# Reviewing a minibinder for a Lamiales regulator of Vps4

The starting design is a 63-residue minibinder with three helices, modelled against a mostly helical site on the Regulator of Vps4 activity in the MVB pathway protein from Lamiales (possibly just one domain of it).

Target sequence: MLASLAISRIAIIKNLHTVKCSQAESDVIQLLKLGHQNQAIVRVEQVIKEQNILDAYVLIENYCYLLVERAEMVKNSRECPAELKETVSTLIFAASRCADFPELQEIRVLFTSKFGKEFAKSSVELENNCTVYPKMIQRFSTQQPSLESRQNLLKQIAKHNGITLQLDHDEVFDISNTVKQKDEQLHMHTSNE

Starting design: MSRREKKKRARRLFAELVEQYKKGYGLTDEQSVMLEAGLRKFAYEKFDDLDEIERFLRIFIRQ

This is the structural model for those sequences.
């Protein structure tokens, strides 16, 4: 029941972040159409962040489905079953990073009570022998997306919208010096398509 | 309750749920419209009838 409620909450959260992702993408498209390529490369970071969040919730959803399927195994075990250690630890980690997900917080509380504070602490703090799924850690990372990732997504957005980019020809984007600056501009030609 | 009245109540409940997210996340009016449309599409695809949709919405609307 609790995992099923979490799945329903995830549907709401995914809709929210789909909206935020679409708006961020629209902002990038508008910047590209205005020839503000430097601003677009900065703004595309938000699109990547929203995509990572959506991917994280897909993973959480899949783990919740597995919990529903394996409910008796979890109920009947004193220690976390080996085949569910990744699932349980990853959901505990995700709960520690999601502020507005009450059902996931309840799942974290239940797992902490059932499998112990040490197991839960290692999952939250990412201790060396934790079983948290590395891709979940990546999706919740606060690290800035690489310049390559931002350029690749910008190329995809431009291509889908019929906009010609100068990224392969221009070496203007220096991630070490300009990623946070808003006023730097590149000259580019906007194609009509 | 008639089907028309249940539809009106469901629309009001969708708006109420969306308003909670609008306030909590600082959404624009446009984003709120998009969220409501997405949630309606999900709910009508997921659930068999309006009573189930209302139960879903009332679970997640803060009292």
């Amino acid at each position: 029941m609790l995992a099923s409620l979490a799945i329903s909450r995830i549907a709401i959260i995914k809709n929210l972040h789909t909206v935020k992702c679409s708006q961020a993408e629209s902002d990038v498209i508008q910047l590209l159409k205005l020839g503000h390529q430097n601003q677009a490369i900065v703004r595309v970071e938000q699109v990547i962040k929203e995509q990572n969040i959506l991917d994280a919730y897909v993973l959480i959803e899949n783990y919740c489905y597995l919990l529903v399927e394996r409910a008796e195994m979890v109920k009947n075990s004193r220690e976390c079953p080996a085949e569910l250690k990744e699932t349980v630890s990853t959901l505990i980690f995700a709960a520690s990073r999601c502020a507005d997900f009450p059902e996931l917080q309840e799942i974290r509380v239940l797992f902490t009570s059932k499998f112990g504070k040490e197991f839960a602490k290692s999952s939250v703090e990412l201790e060396n022998n934790c079983t948290v799924y590395p891709k979940m850690i990546q999706r919740f990372s606060t690290q800035q997306p690489s310049l390559e990732s931002r350029q690749n997504l910008l190329k995809q957005i431009a291509k889908h919208n019929g906009i010609t980019l100068q990224l392969d020809h221009d070496e203007v984007f220096d991630i070490s010096n300009t990623v946070k600056q808003k006023d730097e501009q590149l000259h580019m030609h906007t194609s009509n398509e | 309750m008639s089907r028309r009245e249940k539809k009106k109540r469901a629309r009001r409940l969708f708006a109420e749920l969306v308003e909670q997210y609008k306030k909590g996340y600082g959404l624009t009016d446009e984003q709120s419209v998009m969220l409501e449309a997405g949630l309606r599409k999900f709910a009508y695809e997921k659930f068999d009838d309006l009573d189930e949709i209302e139960r879903f919405l009332r679970i997640f609307i803060r009292q």

The binder's Tyr21, Tyr25 and Leu27 gather around target Leu16, and Tyr21 also hydrogen-bonds to target Arg9. Its second helix lays Gln31, Met34, Leu35, Leu39 and Phe42 along the target from Val19 to Ala11. Its third sets Phe56, Ile59 and Phe60 against the target stretch from Leu5 to Ile12.

All structures and binding outcomes here are computed, and none has been measured. Each round edits the best design so far, called the reference, and is compared with it.

## Round 1: phenylalanine 42 to lysine

This edit sharply reduces predicted binding. Phe42 rests on target Ala11, whereas the lysine variant cannot be placed reliably on the target. A charged side chain is probably a poor cover for that small nonpolar spot. The reference stands.

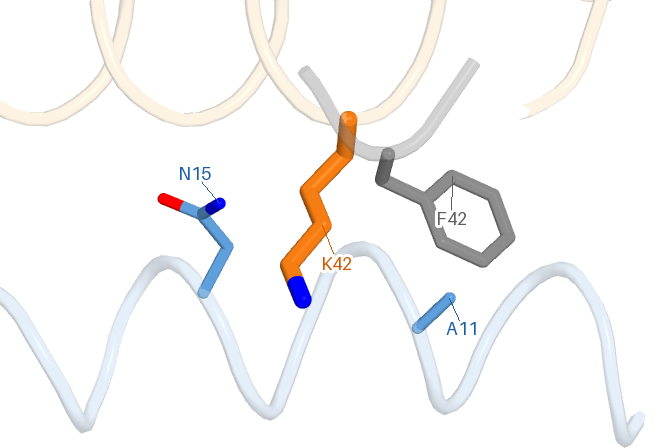
Phenylalanine 42 to lysine near target Ala11 and Asn15, with the old side chain gray, the new one orange and target residues blue. The close-ups each come from a single predicted structure, whose polar contacts are dashed; the description keeps to bonds found in a majority of the models.

## Round 2: tyrosine 25 to tryptophan, glutamine 31 to leucine, leucine 39 to histidine

Together these edits rank far lower and are dropped. The original residues touch target Leu16, Val19, and Ile12 with Asn15, respectively. The variant has no dependable binding pose, and the blame cannot be divided among the three.

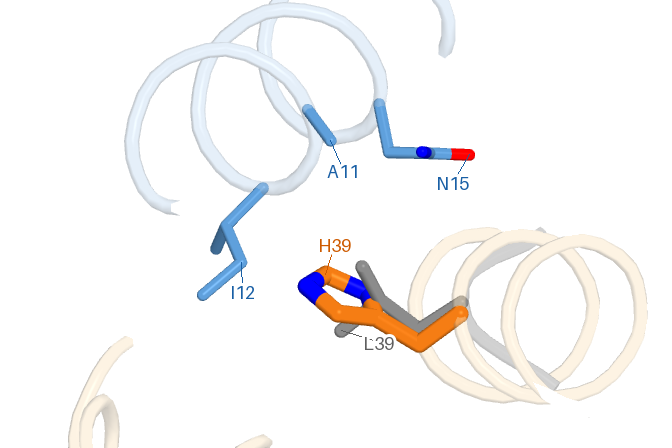
Leucine 39 to histidine, overlaid on the earlier design's pose, with target Ala11, Ile12 and Asn15.

## Round 3: glycine 38 to leucine

Predicted binding is essentially unchanged. Gly38 only grazes target Asn15, while leucine lies against Asn15 and Thr18. Binder Leu35 also gains target Val19, but binder Ile59 loses target Leu5. There seems to be room for a side chain here, with no net reward, and glycine stays.

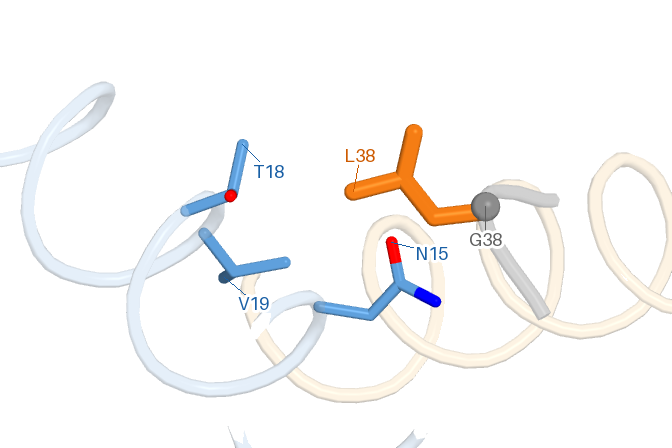
Glycine 38 to leucine, with target Asn15, Thr18 and Val19.

## Round 4: lysine 46 to arginine, phenylalanine 60 to histidine

The pair ranks higher and becomes the reference. Neither lysine nor arginine at 46 holds a steady target contact. His60 keeps the phenylalanine's packing against target Ser8, Arg9 and Ile12, and adds hydrogen bonds to Ser8, Arg9 and Glu103, including a backbone bond with Arg9. A polar ring plausibly suits this polar patch, although neither edit is tested alone.

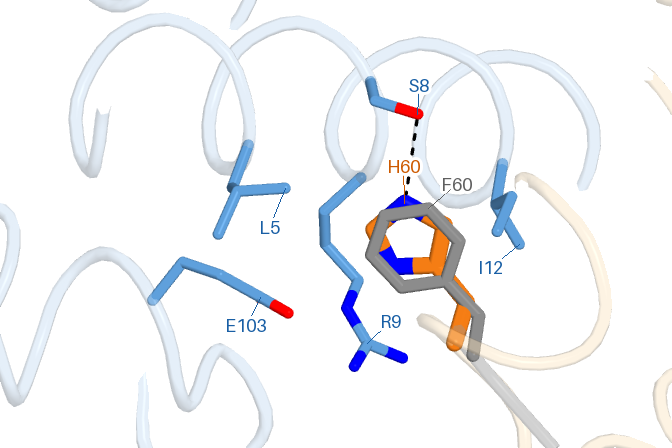
Phenylalanine 60 to histidine, with target Leu5, Ser8, Arg9, Ile12 and Glu103.

## Round 5: phenylalanine 42 to isoleucine

The modelled interface deteriorates badly, so Phe42 stays. Isoleucine still meets target Ala11 and adds Asn15. Binder Leu35 gains a backbone hydrogen bond with that asparagine, while binder Leu39 loses touch with it. These shifts hardly explain so large a drop. The ring's size or flatness may matter beyond its nonpolar character.

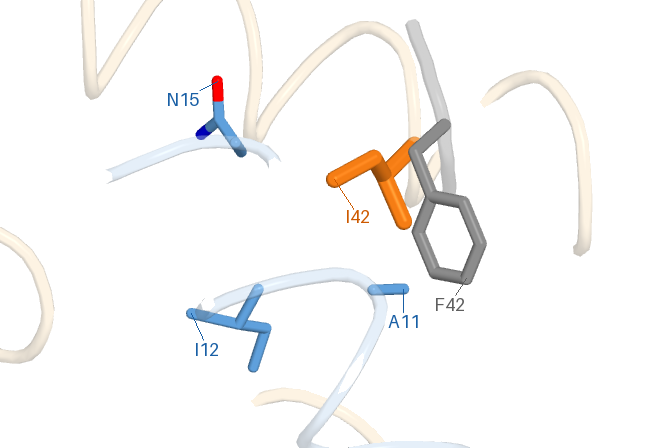
Phenylalanine 42 to isoleucine, with target Ala11, Ile12 and Asn15.

## Round 6: phenylalanine 42 to lysine

Repeated on the updated reference, this edit is again predicted to be very harmful and is discarded. With the ring gone from target Ala11, no trustworthy pose emerges, so the edits of round 4 do not compensate.

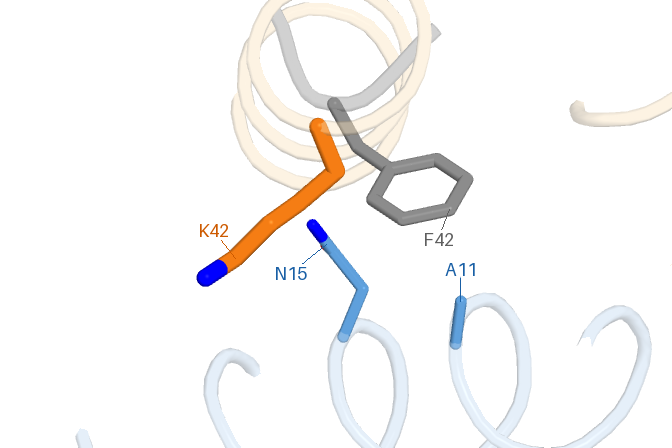
Phenylalanine 42 to lysine, with target Ala11 and Asn15.

## Round 7: glutamine 31 to methionine

Predicted binding is improved, and Met31 joins the reference. Glutamine lies against target Val19 alone, whereas methionine also reaches Lys20 and Gln23. Its flexible, nonpolar chain probably follows the valine and the carbon stems of those two polar residues. As a lone edit, it earns the credit.

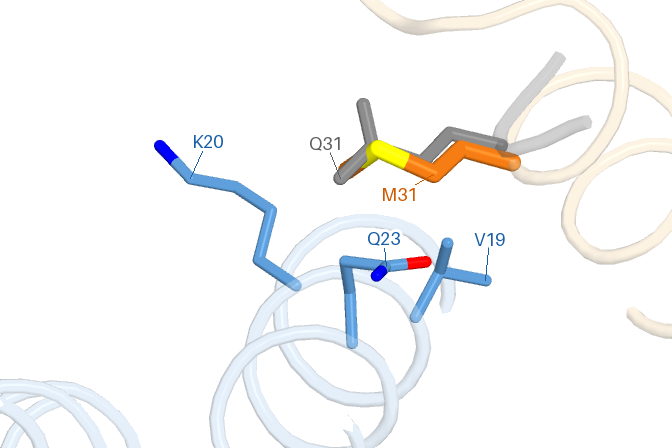
Glutamine 31 to methionine, with target Val19, Lys20 and Gln23.

## Round 8: tyrosine 21 to glutamate, glycine 38 to serine

This combination ranks much lower and is set aside. Glu21 keeps target Ile12 but gives up the tyrosine's contact with Leu16 and its hydrogen bond to Arg9. Ser38 gains a hydrogen bond to target Asn15. The binder's third helix loosens too: Phe56 leaves target Ser8, Ile59 leaves Leu5, and His60 loses a hydrogen bond to Arg9. Removing the tyrosine is the likelier cause, though the pair cannot prove it.

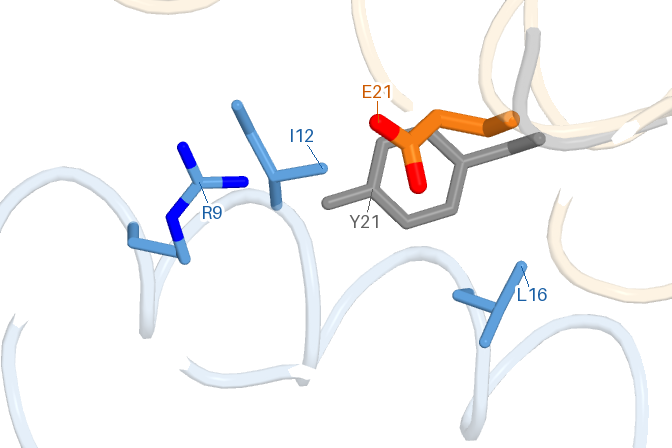
Tyrosine 21 to glutamate, with target Arg9, Ile12 and Leu16.

## Round 9: methionine 31 to leucine, phenylalanine 56 to tyrosine

These edits are predicted to destabilize the complex greatly, and neither is kept. Leu31 holds target Val19 and Gln23 but misses Lys20. Tyr56 retains target Ser8 and Ile12 and adds a hydrogen bond to the Ser8 backbone. Binder Tyr25 picks up target Asp100, while binder Ile59 loses target Leu5. Shorter reach at 31 or a crowded hydroxyl at 56 could contribute, but the contacts leave the size of the loss unexplained.

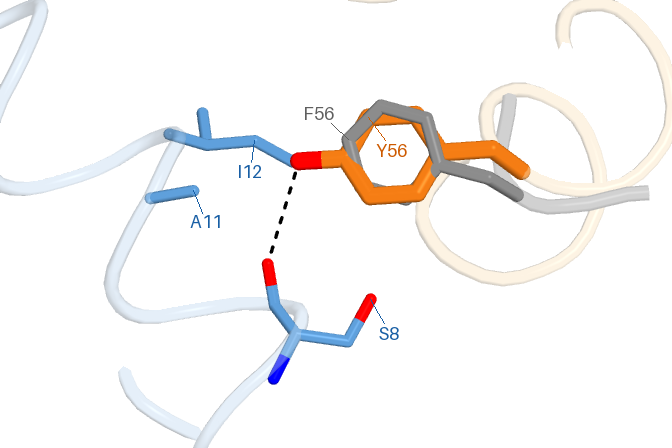
Phenylalanine 56 to tyrosine, with target Ser8, Ala11 and Ile12.

## Round 10: tyrosine 21 to aspartate

Predicted binding is greatly reduced, and the reference holds. Tyr21 links target Arg9, Ile12 and Leu16, and without it the binder finds no convincing placement. An acid might seem a natural partner for arginine, but aspartate, like glutamate, presumably cannot replace a ring that covers two hydrophobic residues.

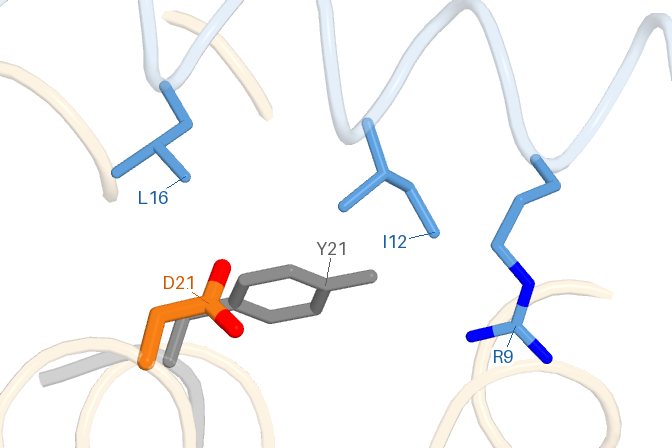
Tyrosine 21 to aspartate, with target Arg9, Ile12 and Leu16.

## Round 11: methionine 31 to phenylalanine, leucine 39 to methionine

The variant ranks far below the reference and is dropped. Met31 spans target Val19, Lys20 and Gln23, and Leu39 meets target Ile12 and Asn15. After the edits, the pose is too uncertain to read. Both replacements are nonpolar, suggesting a problem of shape at one site or both.

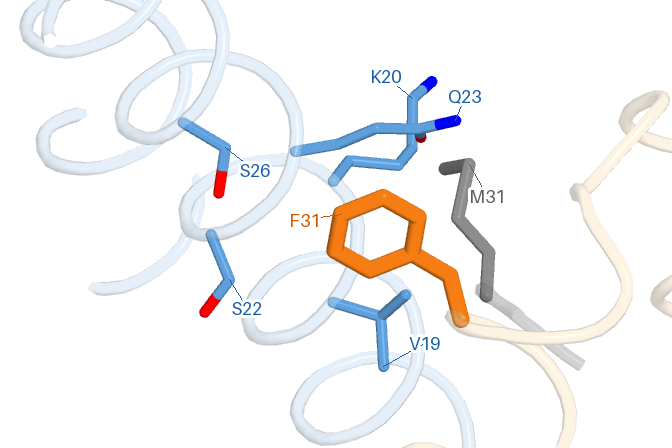
Methionine 31 to phenylalanine, with target Val19, Lys20, Ser22, Gln23 and Ser26.

## Round 12: methionine 34 to glutamine

This edit is predicted to be harmless, though without benefit, so Met34 remains. Both side chains rest on target Val19. Similar length may be enough here, even with a polar tip.

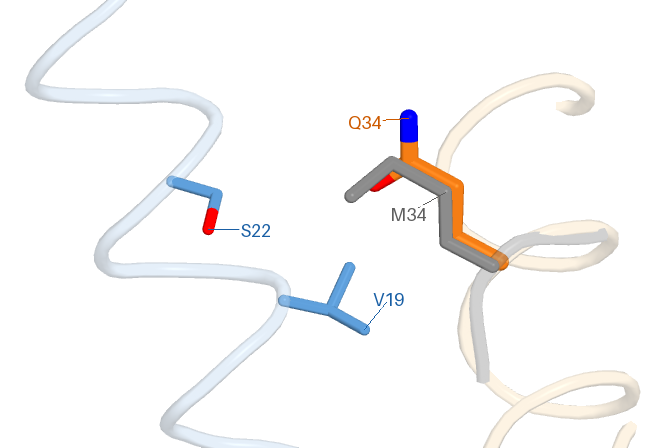
Methionine 34 to glutamine, with target Val19 and Ser22.

## Round 13: arginine 11 to lysine, leucine 39 to valine, phenylalanine 47 to tyrosine

The modelled interface improves, and all three edits enter the reference. Binder position 11 has no lasting target contact before or after. Val39 keeps the leucine's partners, target Ile12 and Asn15. In a binder loop, Tyr47 just brushes target Ser8, where phenylalanine had no steady contact. The smaller valine may let the helices settle better, but the contacts show no clear cause and no edit is isolated.

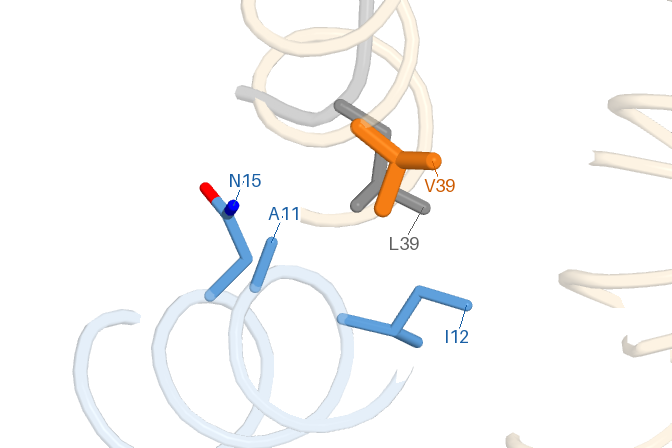
Leucine 39 to valine, with target Ala11, Ile12 and Asn15.

## Round 14: arginine 46 to tyrosine

This edit ranks lower, and Arg46 is retained. In the current reference, arginine skims target Ile7 and Tyr65, and tyrosine does the same. The contacts do not account for the decline, which may reflect the loss of charge or flexibility.

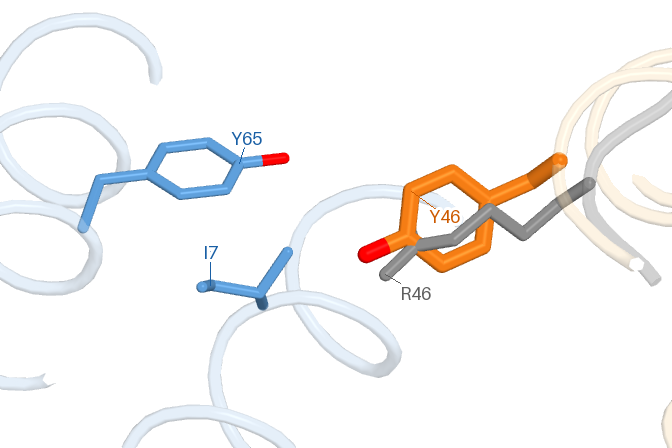
Arginine 46 to tyrosine, with target Ile7 and Tyr65.

## Round 15: leucine 35 to isoleucine, valine 39 to isoleucine, tyrosine 47 to aspartate

The set is predicted to be severely harmful and is not adopted. In the reference, Leu35 meets target Asn15 and Leu16, Val39 meets Ile12 and Asn15, and Tyr47 grazes Ser8. The variant yields no credible pose. Altered branching in the helix or the new charge in the loop could be responsible.

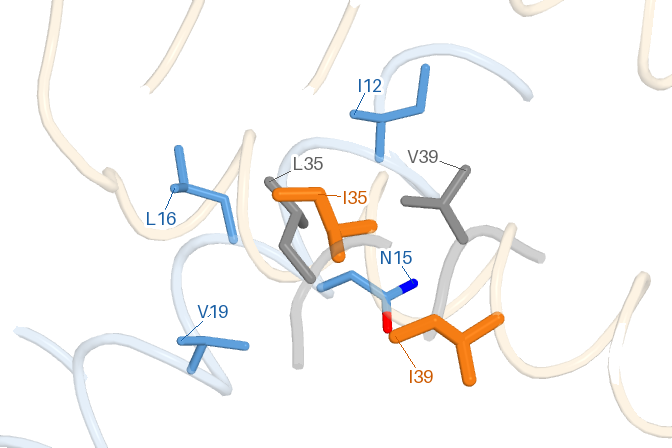
Leucine 35 to isoleucine and valine 39 to isoleucine, overlaid on the earlier design's pose, with target Ile12, Asn15, Leu16 and Val19.

## The resulting design

The best design is the reference from round 13, which carries Lys11, Met31, Val39, Arg46, Tyr47 and His60.

Final design: MSRREKKKRAKRLFAELVEQYKKGYGLTDEMSVMLEAGVRKFAYERYDDLDEIERFLRIHIRQ

It ranks far higher than the start, and its interface is confidently predicted. The model also shows two unedited binder residues taking part: Leu17 lies against target Ile12, and Arg62 forms a salt bridge with target Asp100.

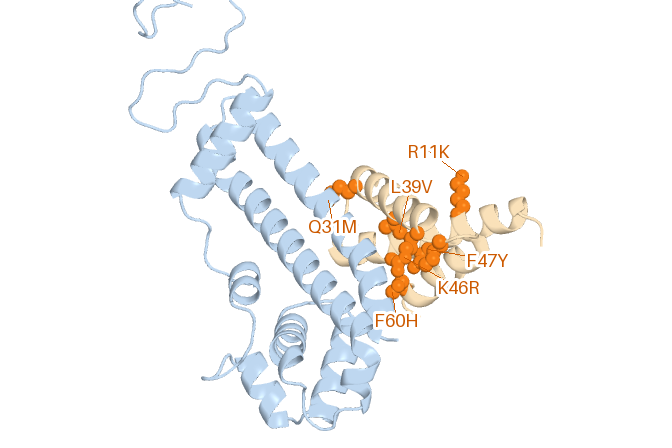
The whole final complex, with the target pale blue, the binder pale orange and side chains that differ from the start as orange spheres.

## What this target wants

The predictions favor nonpolar cover over target Ala11, Ile12, Leu16 and Val19, with hydrogen bonds around Ser8, Arg9 and Glu103. On the binder, the clearest preferences are tyrosine at 21, phenylalanine at 42 and a long, flexible methionine at 31. Histidine at 60 and valine at 39 are favored too, though each arrives alongside other edits. Tyr25, Leu27, Leu35, Phe56 and Ile59 complete the packing and are best kept, although none is tested alone. Position 34 tolerates glutamine, and 38 tolerates leucine.

The predictions argue against acids at 21, lysine or isoleucine at 42, and tyrosine in place of arginine at 46. Leucine or phenylalanine at 31 and histidine, methionine or isoleucine at 39 deserve caution, but their poor results come only from combinations. Added contacts alone do not guarantee better predicted binding, and the predictions favor keeping the rings at 21 and 42 while extending the interface at its edges.